User: The target is an RmlC-like cupin from the Colletotrichum acutatum species complex.

Target sequence: MPSKPNSQRDSESEVRSWGFPHVFTWTDGPNAHYSPHSHRGLTTHLILRGNLTITYPKDKNPDKVTYGVGDRIDVDAGRVHEVWIGDEGCTYVIGE

Starting minibinder: DYERELRYAIVEFVNASGEERAILAEEIIRLARKMGLLSEVGKILREMKGLNPDVEEDYEEIKREIESLSEKELVKLKTKLGQRVMF

The two are predicted to dock like this:
Amino acid sequence: MPSKPNSQRDSESEVRSWGFPHVFTWTDGPNAHYSPHSHRGLTTHLILRGNLTITYPKDKNPDKVTYGVGDRIDVDAGRVHEVWIGDEGCTYVIGE
Amino acid sequence: DYERELRYAIVEFVNASGEERAILAEEIIRLARKMGLLSEVGKILREMKGLNPDVEEDYEEIKREIESLSEKELVKLKTKLGQRVMF
Repeated sequence: MPSKPNSQRDSESEVRSWGFPHVFTWTDGPNAHYSPHSHRGLTTHLILRGNLTITYPKDKNPDKVTYGVGDRIDVDAGRVHEVWIGDEGCTYVIGE
Repeated sequence: DYERELRYAIVEFVNASGEERAILAEEIIRLARKMGLLSEVGKILREMKGLNPDVEEDYEEIKREIESLSEKELVKLKTKLGQRVMF
């Protein structure tokens, strides 16, 4: 009945240890695009595979920043963000 | 928080099979309705079929379309819906 790899379980435990009560893992396919949007609460994302690029279009000087395996990306409550998933897709652990 | 519930349901749906998948599909539709996301579901369905995504559909039309999808098409719908709500 194994439904998760050990590395996924370890990473979800780590994100939970950061204080996020709700933790789950998601995989986006190659070149997925998230149009500008926001969430009501703080969210964290720990990248397990692949890469993504994020920008904050409502910031004064928005830059695109690319993150890869091992990086943690926190998005503040209400902060509008836009995301492009890399050519190989991206797997990340979400904490909220 | 219906958004959190929907995200969990989508994650579980993608990883589930058989009877569990059908139960989760119903939950996802219920949650999408409560969040006012049925128009987004309709747009995704029409895009999957190569139709005009701006045509409005009511709840019963969307429900019938979802009920007619193959299991592979349901997975695609839930994956695309996840791309609207996960990150």

Advisor: All structures and binding effects discussed here are computed predictions, not measurements.

User: What does p.Arg7Leu do in the binder's first helix?

Advisor: Predicted affinity decreases, so the starting sequence remains the working design. Arg7 lies against target Phe24, hydrogen-bonds to His39 and forms a salt bridge with Glu96. Leucine's side chain can make neither polar interaction, which may be why the variant has no reliable placement on the target.

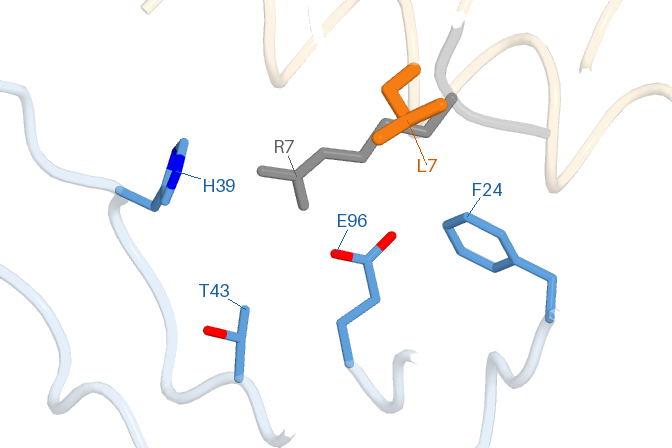
The p.Arg7Leu site, with the old side chain gray, the new one orange, and target Phe24, His39 and Glu96 blue. The close-ups each come from a single predicted structure, whose polar contacts are dashed; the discussion ignores those that don't recur across predictions.

User: And p.Phe87Thr, in the binder's terminal loop?

Advisor: It comes out behind in the prediction. Phe87 sits in a pocket of target Tyr34, His45, Leu52, Ile54, His81, Val83 and Tyr92, while its backbone hydrogen-bonds to His39 and His81. Threonine is probably too small to fill that space, and the binder's position becomes uncertain.

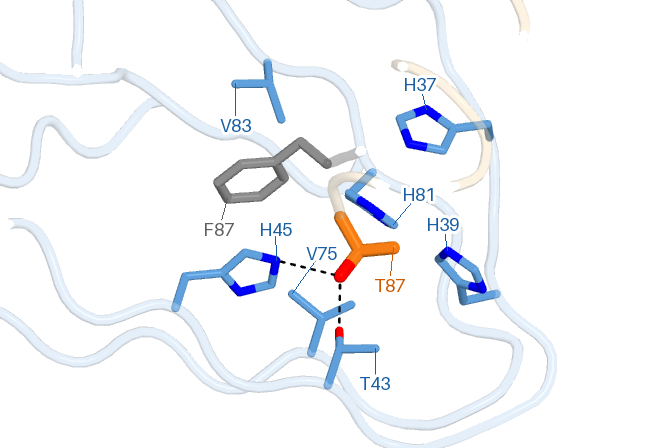
The p.Phe87Thr site with target His39, His45 and His81.

User: What about p.Phe87Leu?

Advisor: This is expected to be a weaker binder, with no well-defined complex. Leucine is hydrophobic but lacks a broad, flat ring, suggesting that the pocket needs shape as well as nonpolar surface. Phe87 stays.

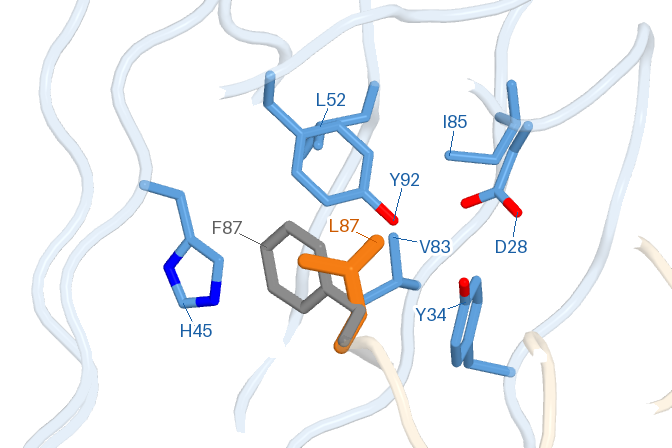
The p.Phe87Leu site with target Tyr34, Leu52 and Tyr92.

User: How does p.Asp54Glu fare?

Advisor: Predicted affinity is about the same, and Asp54 stays. The substitution lengthens a binder loop side chain while preserving its charge, and neither version makes steady contact with the target.

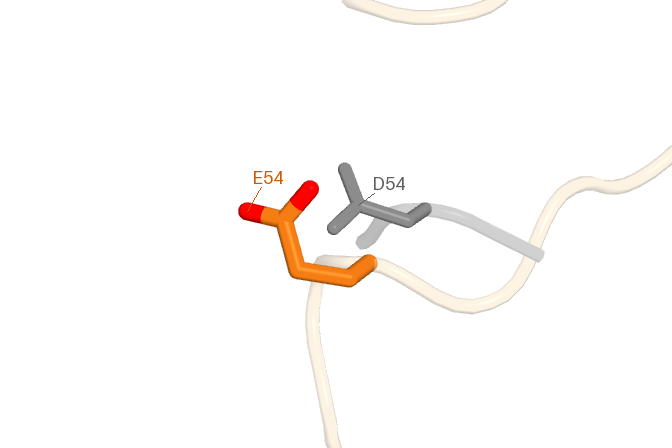
The p.Asp54Glu site, with no target residue close enough to draw.

User: What happens with p.Phe87Tyr?

Advisor: Predicted affinity decreases, and the binder cannot be placed with confidence. Tyrosine keeps the ring but adds a hydroxyl, which may crowd the target's pocket or be buried without a suitable partner.

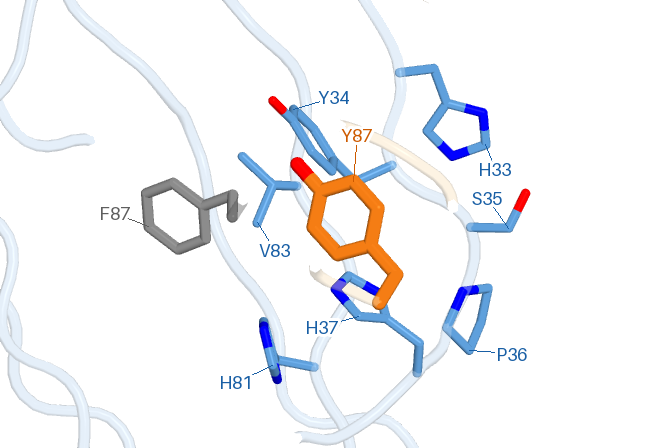
The p.Phe87Tyr variant laid onto the earlier pose, with target Tyr34, His37 and His81.

User: And p.Arg7Ser?

Advisor: The prediction puts it behind the working design, with no dependable binding arrangement. Serine is polar but short and uncharged, so it probably cannot replace arginine's reach across target Phe24 to His39 and Glu96.

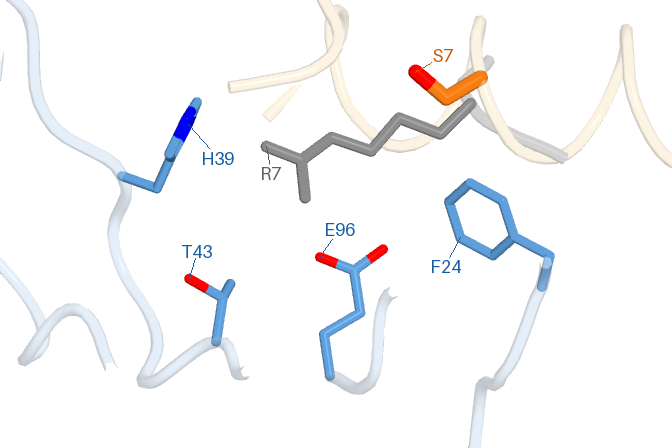
The p.Arg7Ser site with target Phe24, His39 and Glu96.

User: What does p.Gln83Leu do in the binder's fifth helix?

Advisor: A weaker binder is expected, so Gln83 stays. Glutamine rests against target Ala32, whereas the leucine variant has no clear placement. A branched, nonpolar tip may suit this spot poorly, though that contact alone does not explain the loss.

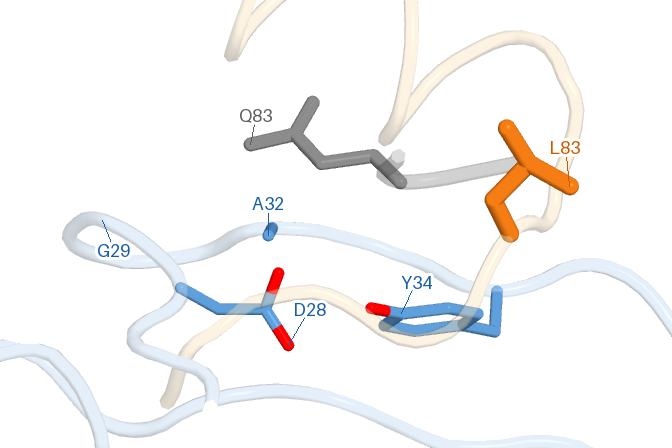
The p.Gln83Leu variant laid onto the earlier pose, with target Asp28, Ala32 and Tyr34.

User: How about p.Arg7Phe?

Advisor: Predicted affinity decreases, and the docking is uncertain. A ring could in principle pack against target Phe24, but it cannot form the salt bridge to Glu96. Together with leucine and serine, this suggests that the site favors arginine's combination of length and charge.

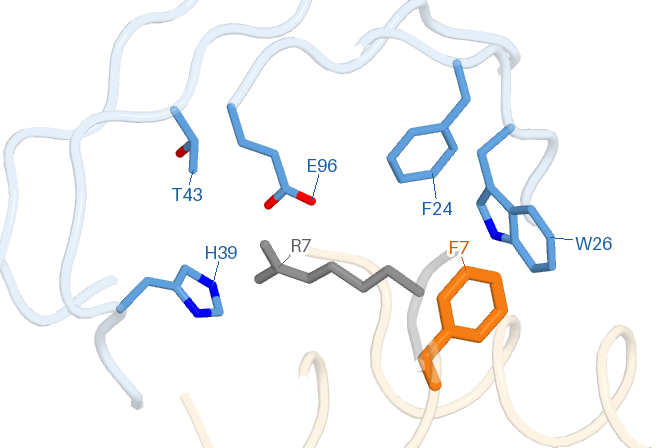
The p.Arg7Phe site with target Phe24, Trp26 and Glu96.

User: And p.Val85Leu, in the fifth helix?

Advisor: It comes out about level in the prediction, so Val85 stays. Both side chains only graze target His39, and the extra carbon appears to add little.

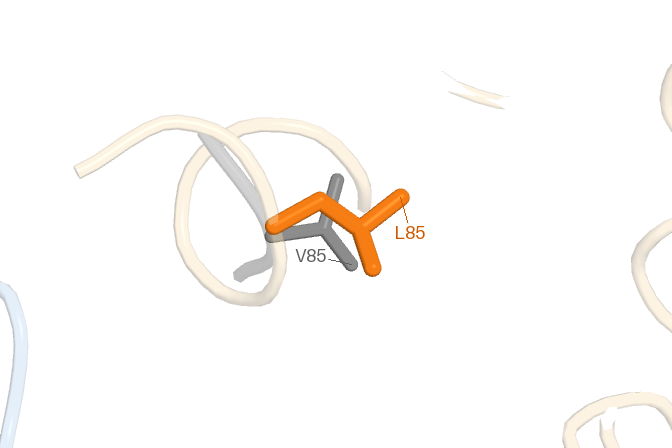
The p.Val85Leu site, with no target residue close enough to draw.

User: What comes of p.Glu57Met + p.Ile66Val?

Advisor: Predicted affinity increases, and this variant becomes the working design. Binder position 57 is in a loop and 66 is in the fourth helix. Neither steadily touches the target before or after, so contacts do not explain the gain, and neither substitution can be credited alone.

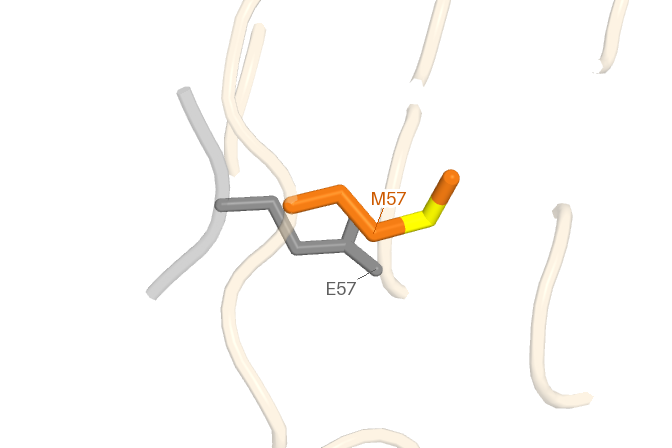
The p.Glu57Met site, with no target residue close enough to draw.

User: What about p.Met86Trp, in the terminal loop?

Advisor: This is expected to be a much weaker binder. Met86 nestles against target Phe24, Trp26 and Ile94, while the tryptophan variant finds no reliable position. Flexible methionine probably adapts to a space that a rigid double ring cannot fit, and it is retained.

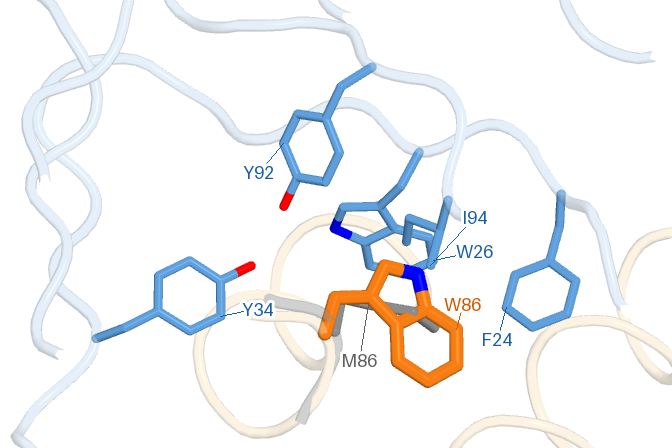
The p.Met86Trp site with target Phe24, Trp26 and Ile94.

User: And p.Thr79Asn, in the fifth helix?

Advisor: It comes out ahead in the prediction and joins the working design. Both residues only brush target Trp26. Elsewhere, binder Arg7 regains the hydrogen bond to target His39 seen in the starting design, so the benefit may be indirect.

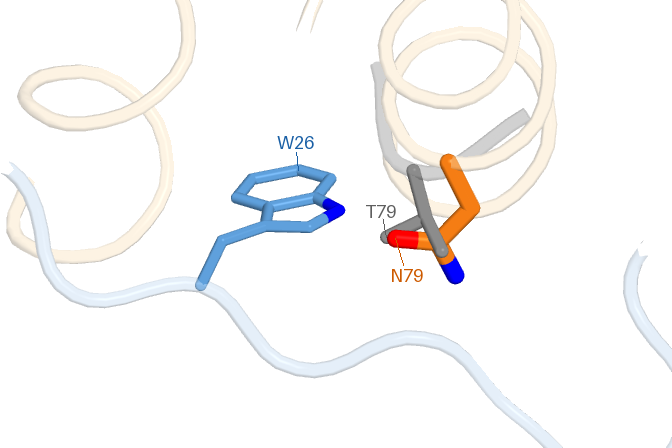
The p.Thr79Asn site with target Trp26.

User: How does p.Ile62Ser fare in the fourth helix?

Advisor: Predicted affinity decreases, so Ile62 stays. Neither residue has a lasting target contact to explain this. Replacing a hydrophobic side chain with a small polar one might loosen the binder's own fold.

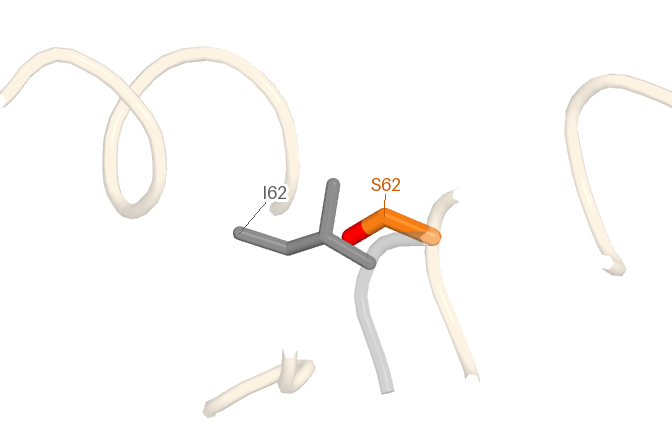
The p.Ile62Ser site, with no target residue close enough to draw.

User: What happens with p.Glu3Phe + p.Tyr8Ile, both in the first helix?

Advisor: The pair comes out far behind in the prediction and is dropped. Binder Phe3 still touches target His39 but loses glutamate's hydrogen bond to it. Binder Tyr8 hydrogen-bonds to target His22 and lies against His22 and Phe24, whereas Ile8 holds no steady contact. Either loss could matter, and their effects cannot be separated.

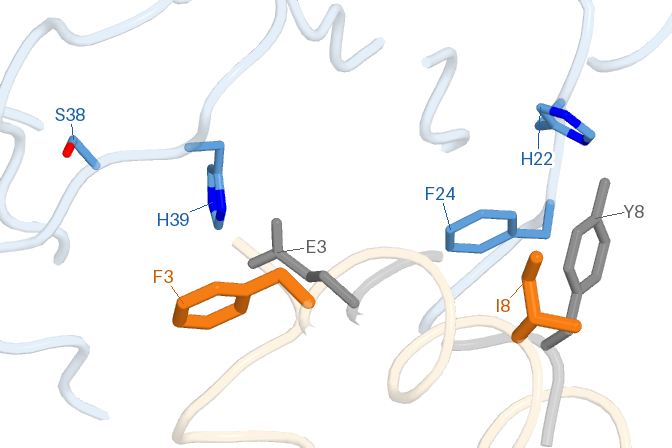
The p.Glu3Phe + p.Tyr8Ile sites with target His22, Phe24 and His39.

User: And p.Tyr59Glu, in the fourth helix?

Advisor: The variant is expected to be a weaker binder, so Tyr59 stays. Neither side chain consistently reaches the target, leaving the result unexplained by the interface. The ring may help support the binder's structure.

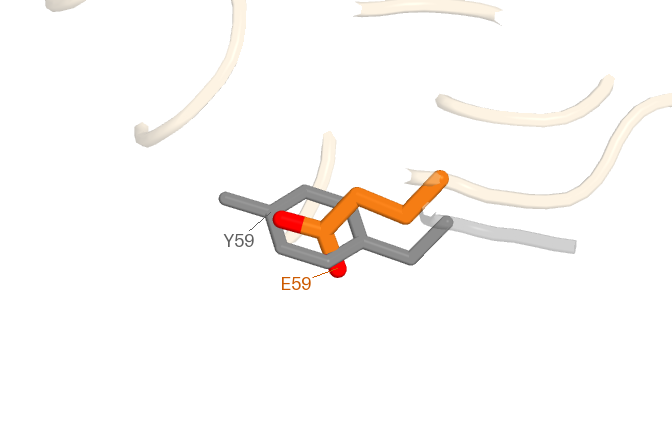
The p.Tyr59Glu site, with no target residue close enough to draw.

User: What does p.Phe87Asn do?

Advisor: Predicted affinity decreases sharply, and no convincing complex emerges. A small polar amide is probably a poor replacement for a ring among target Leu52, Ile54 and Val83.

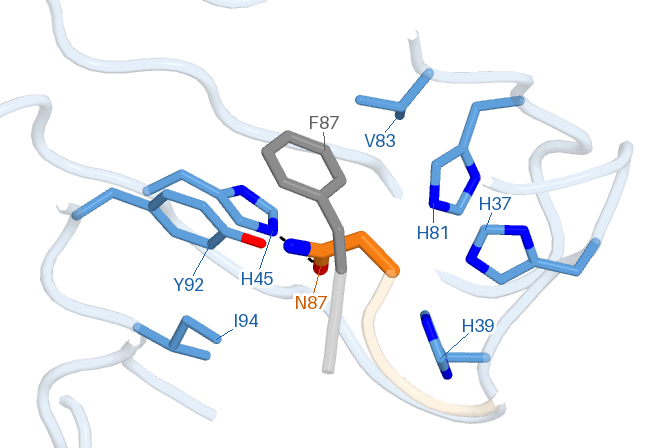
The p.Phe87Asn site with target His45, Val83 and Tyr92.

User: How about p.Ile10Leu, in the first helix?

Advisor: This is expected to be a much stronger binder, and it becomes the working design. Leu10 meets target Trp26 as isoleucine does, but binder Val11 and Val14 now also pack against that ring, a contact Val11 has in the starting design too. Moving the side chain's branch away from the backbone may let the helix settle more snugly.

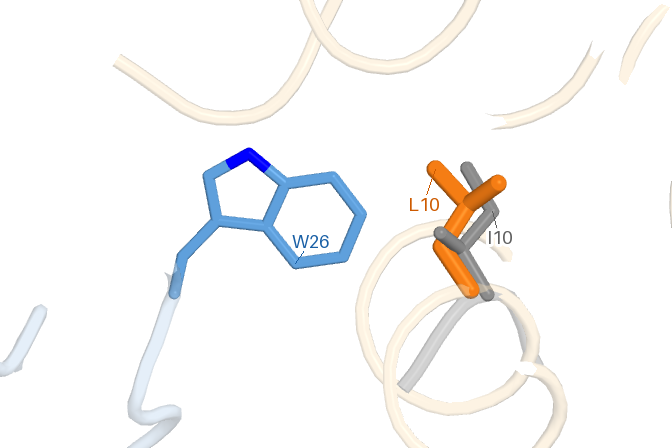
The p.Ile10Leu site with target Trp26.

User: And p.Phe87His?

Advisor: It falls far behind in the prediction, with no trustworthy placement. Histidine is aromatic but smaller and more polar than phenylalanine, so it probably matches the pocket's hydrophobic lining poorly.

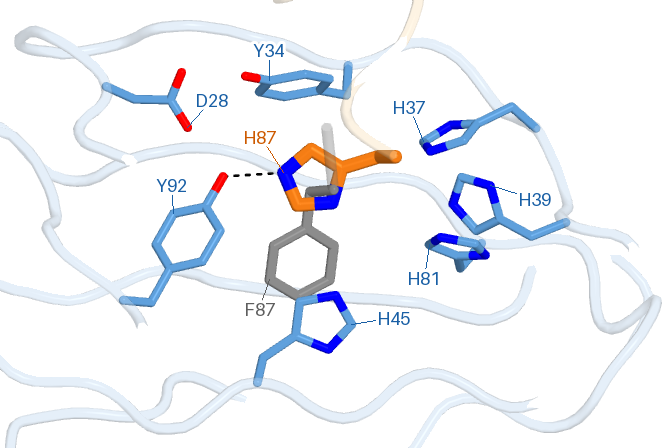
The p.Phe87His site with target Tyr34, His45 and His81.

User: What comes of p.Arg4Met + p.Phe87Asp?

Advisor: Predicted affinity decreases greatly, and the binder's position is unresolved. Arg4, in the first helix, touches target His22 and forms a salt bridge with Glu96, which methionine cannot make. Asp87 would put a charge where the ring sits in the pocket. Both may hurt, but this variant isolates neither.

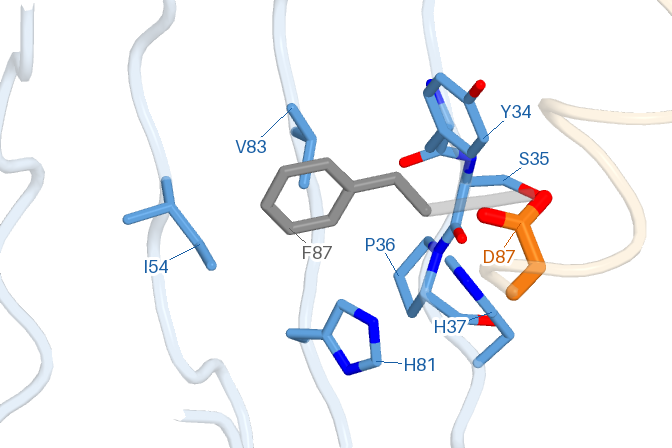
The p.Phe87Asp site, with the variant laid onto the earlier pose beside target Tyr34, Ile54 and His81.

User: Which design is best overall, and what does this target want from a binder?

Advisor: The best carries p.Ile10Leu + p.Glu57Met + p.Ile66Val + p.Thr79Asn. It comes out far ahead of the start in the prediction, with a confidently modelled interface.

Its sequence: DYERELRYALVEFVNASGEERAILAEEIIRLARKMGLLSEVGKILREMKGLNPDVEMDYEEIKREVESLSEKELVKLKNKLGQRVMF

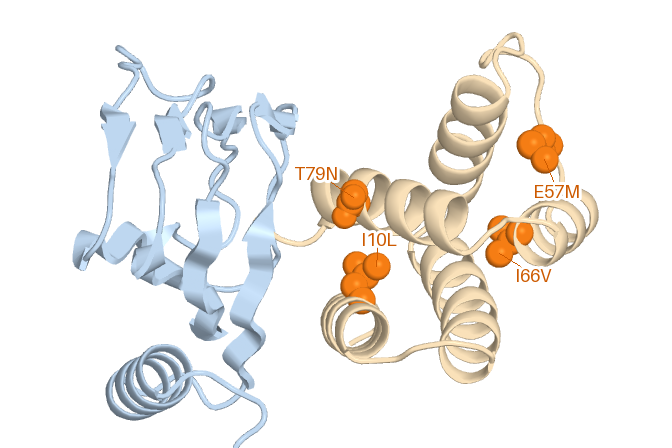
The whole final complex, with the target pale blue, the binder pale orange and side chains that differ from the start as orange spheres.

The predictions favor phenylalanine at binder position 87, filling the target pocket around Tyr34, His45 and Tyr92. Smaller or more polar residues fare worse there, as does tyrosine. Nearby, they favor flexible Met86 over bulky tryptophan against target Trp26 and Ile94, and Gln83 over leucine beside target Ala32.

On the binder's first helix, they favor long, positive Arg7 reaching target His39 and Glu96, and leucine at position 10, joining Val11 and Val14 in a hydrophobic patch on target Trp26. Binder Glu3, Arg4 and Tyr8 add polar links to target His39, Glu96 and His22, respectively, although the case for keeping them rests on paired substitutions.

Away from the interface, the predictions favor keeping binder Tyr59 and Ile62, where glutamate and serine, respectively, lower predicted affinity. A position without target contacts is not necessarily free to change.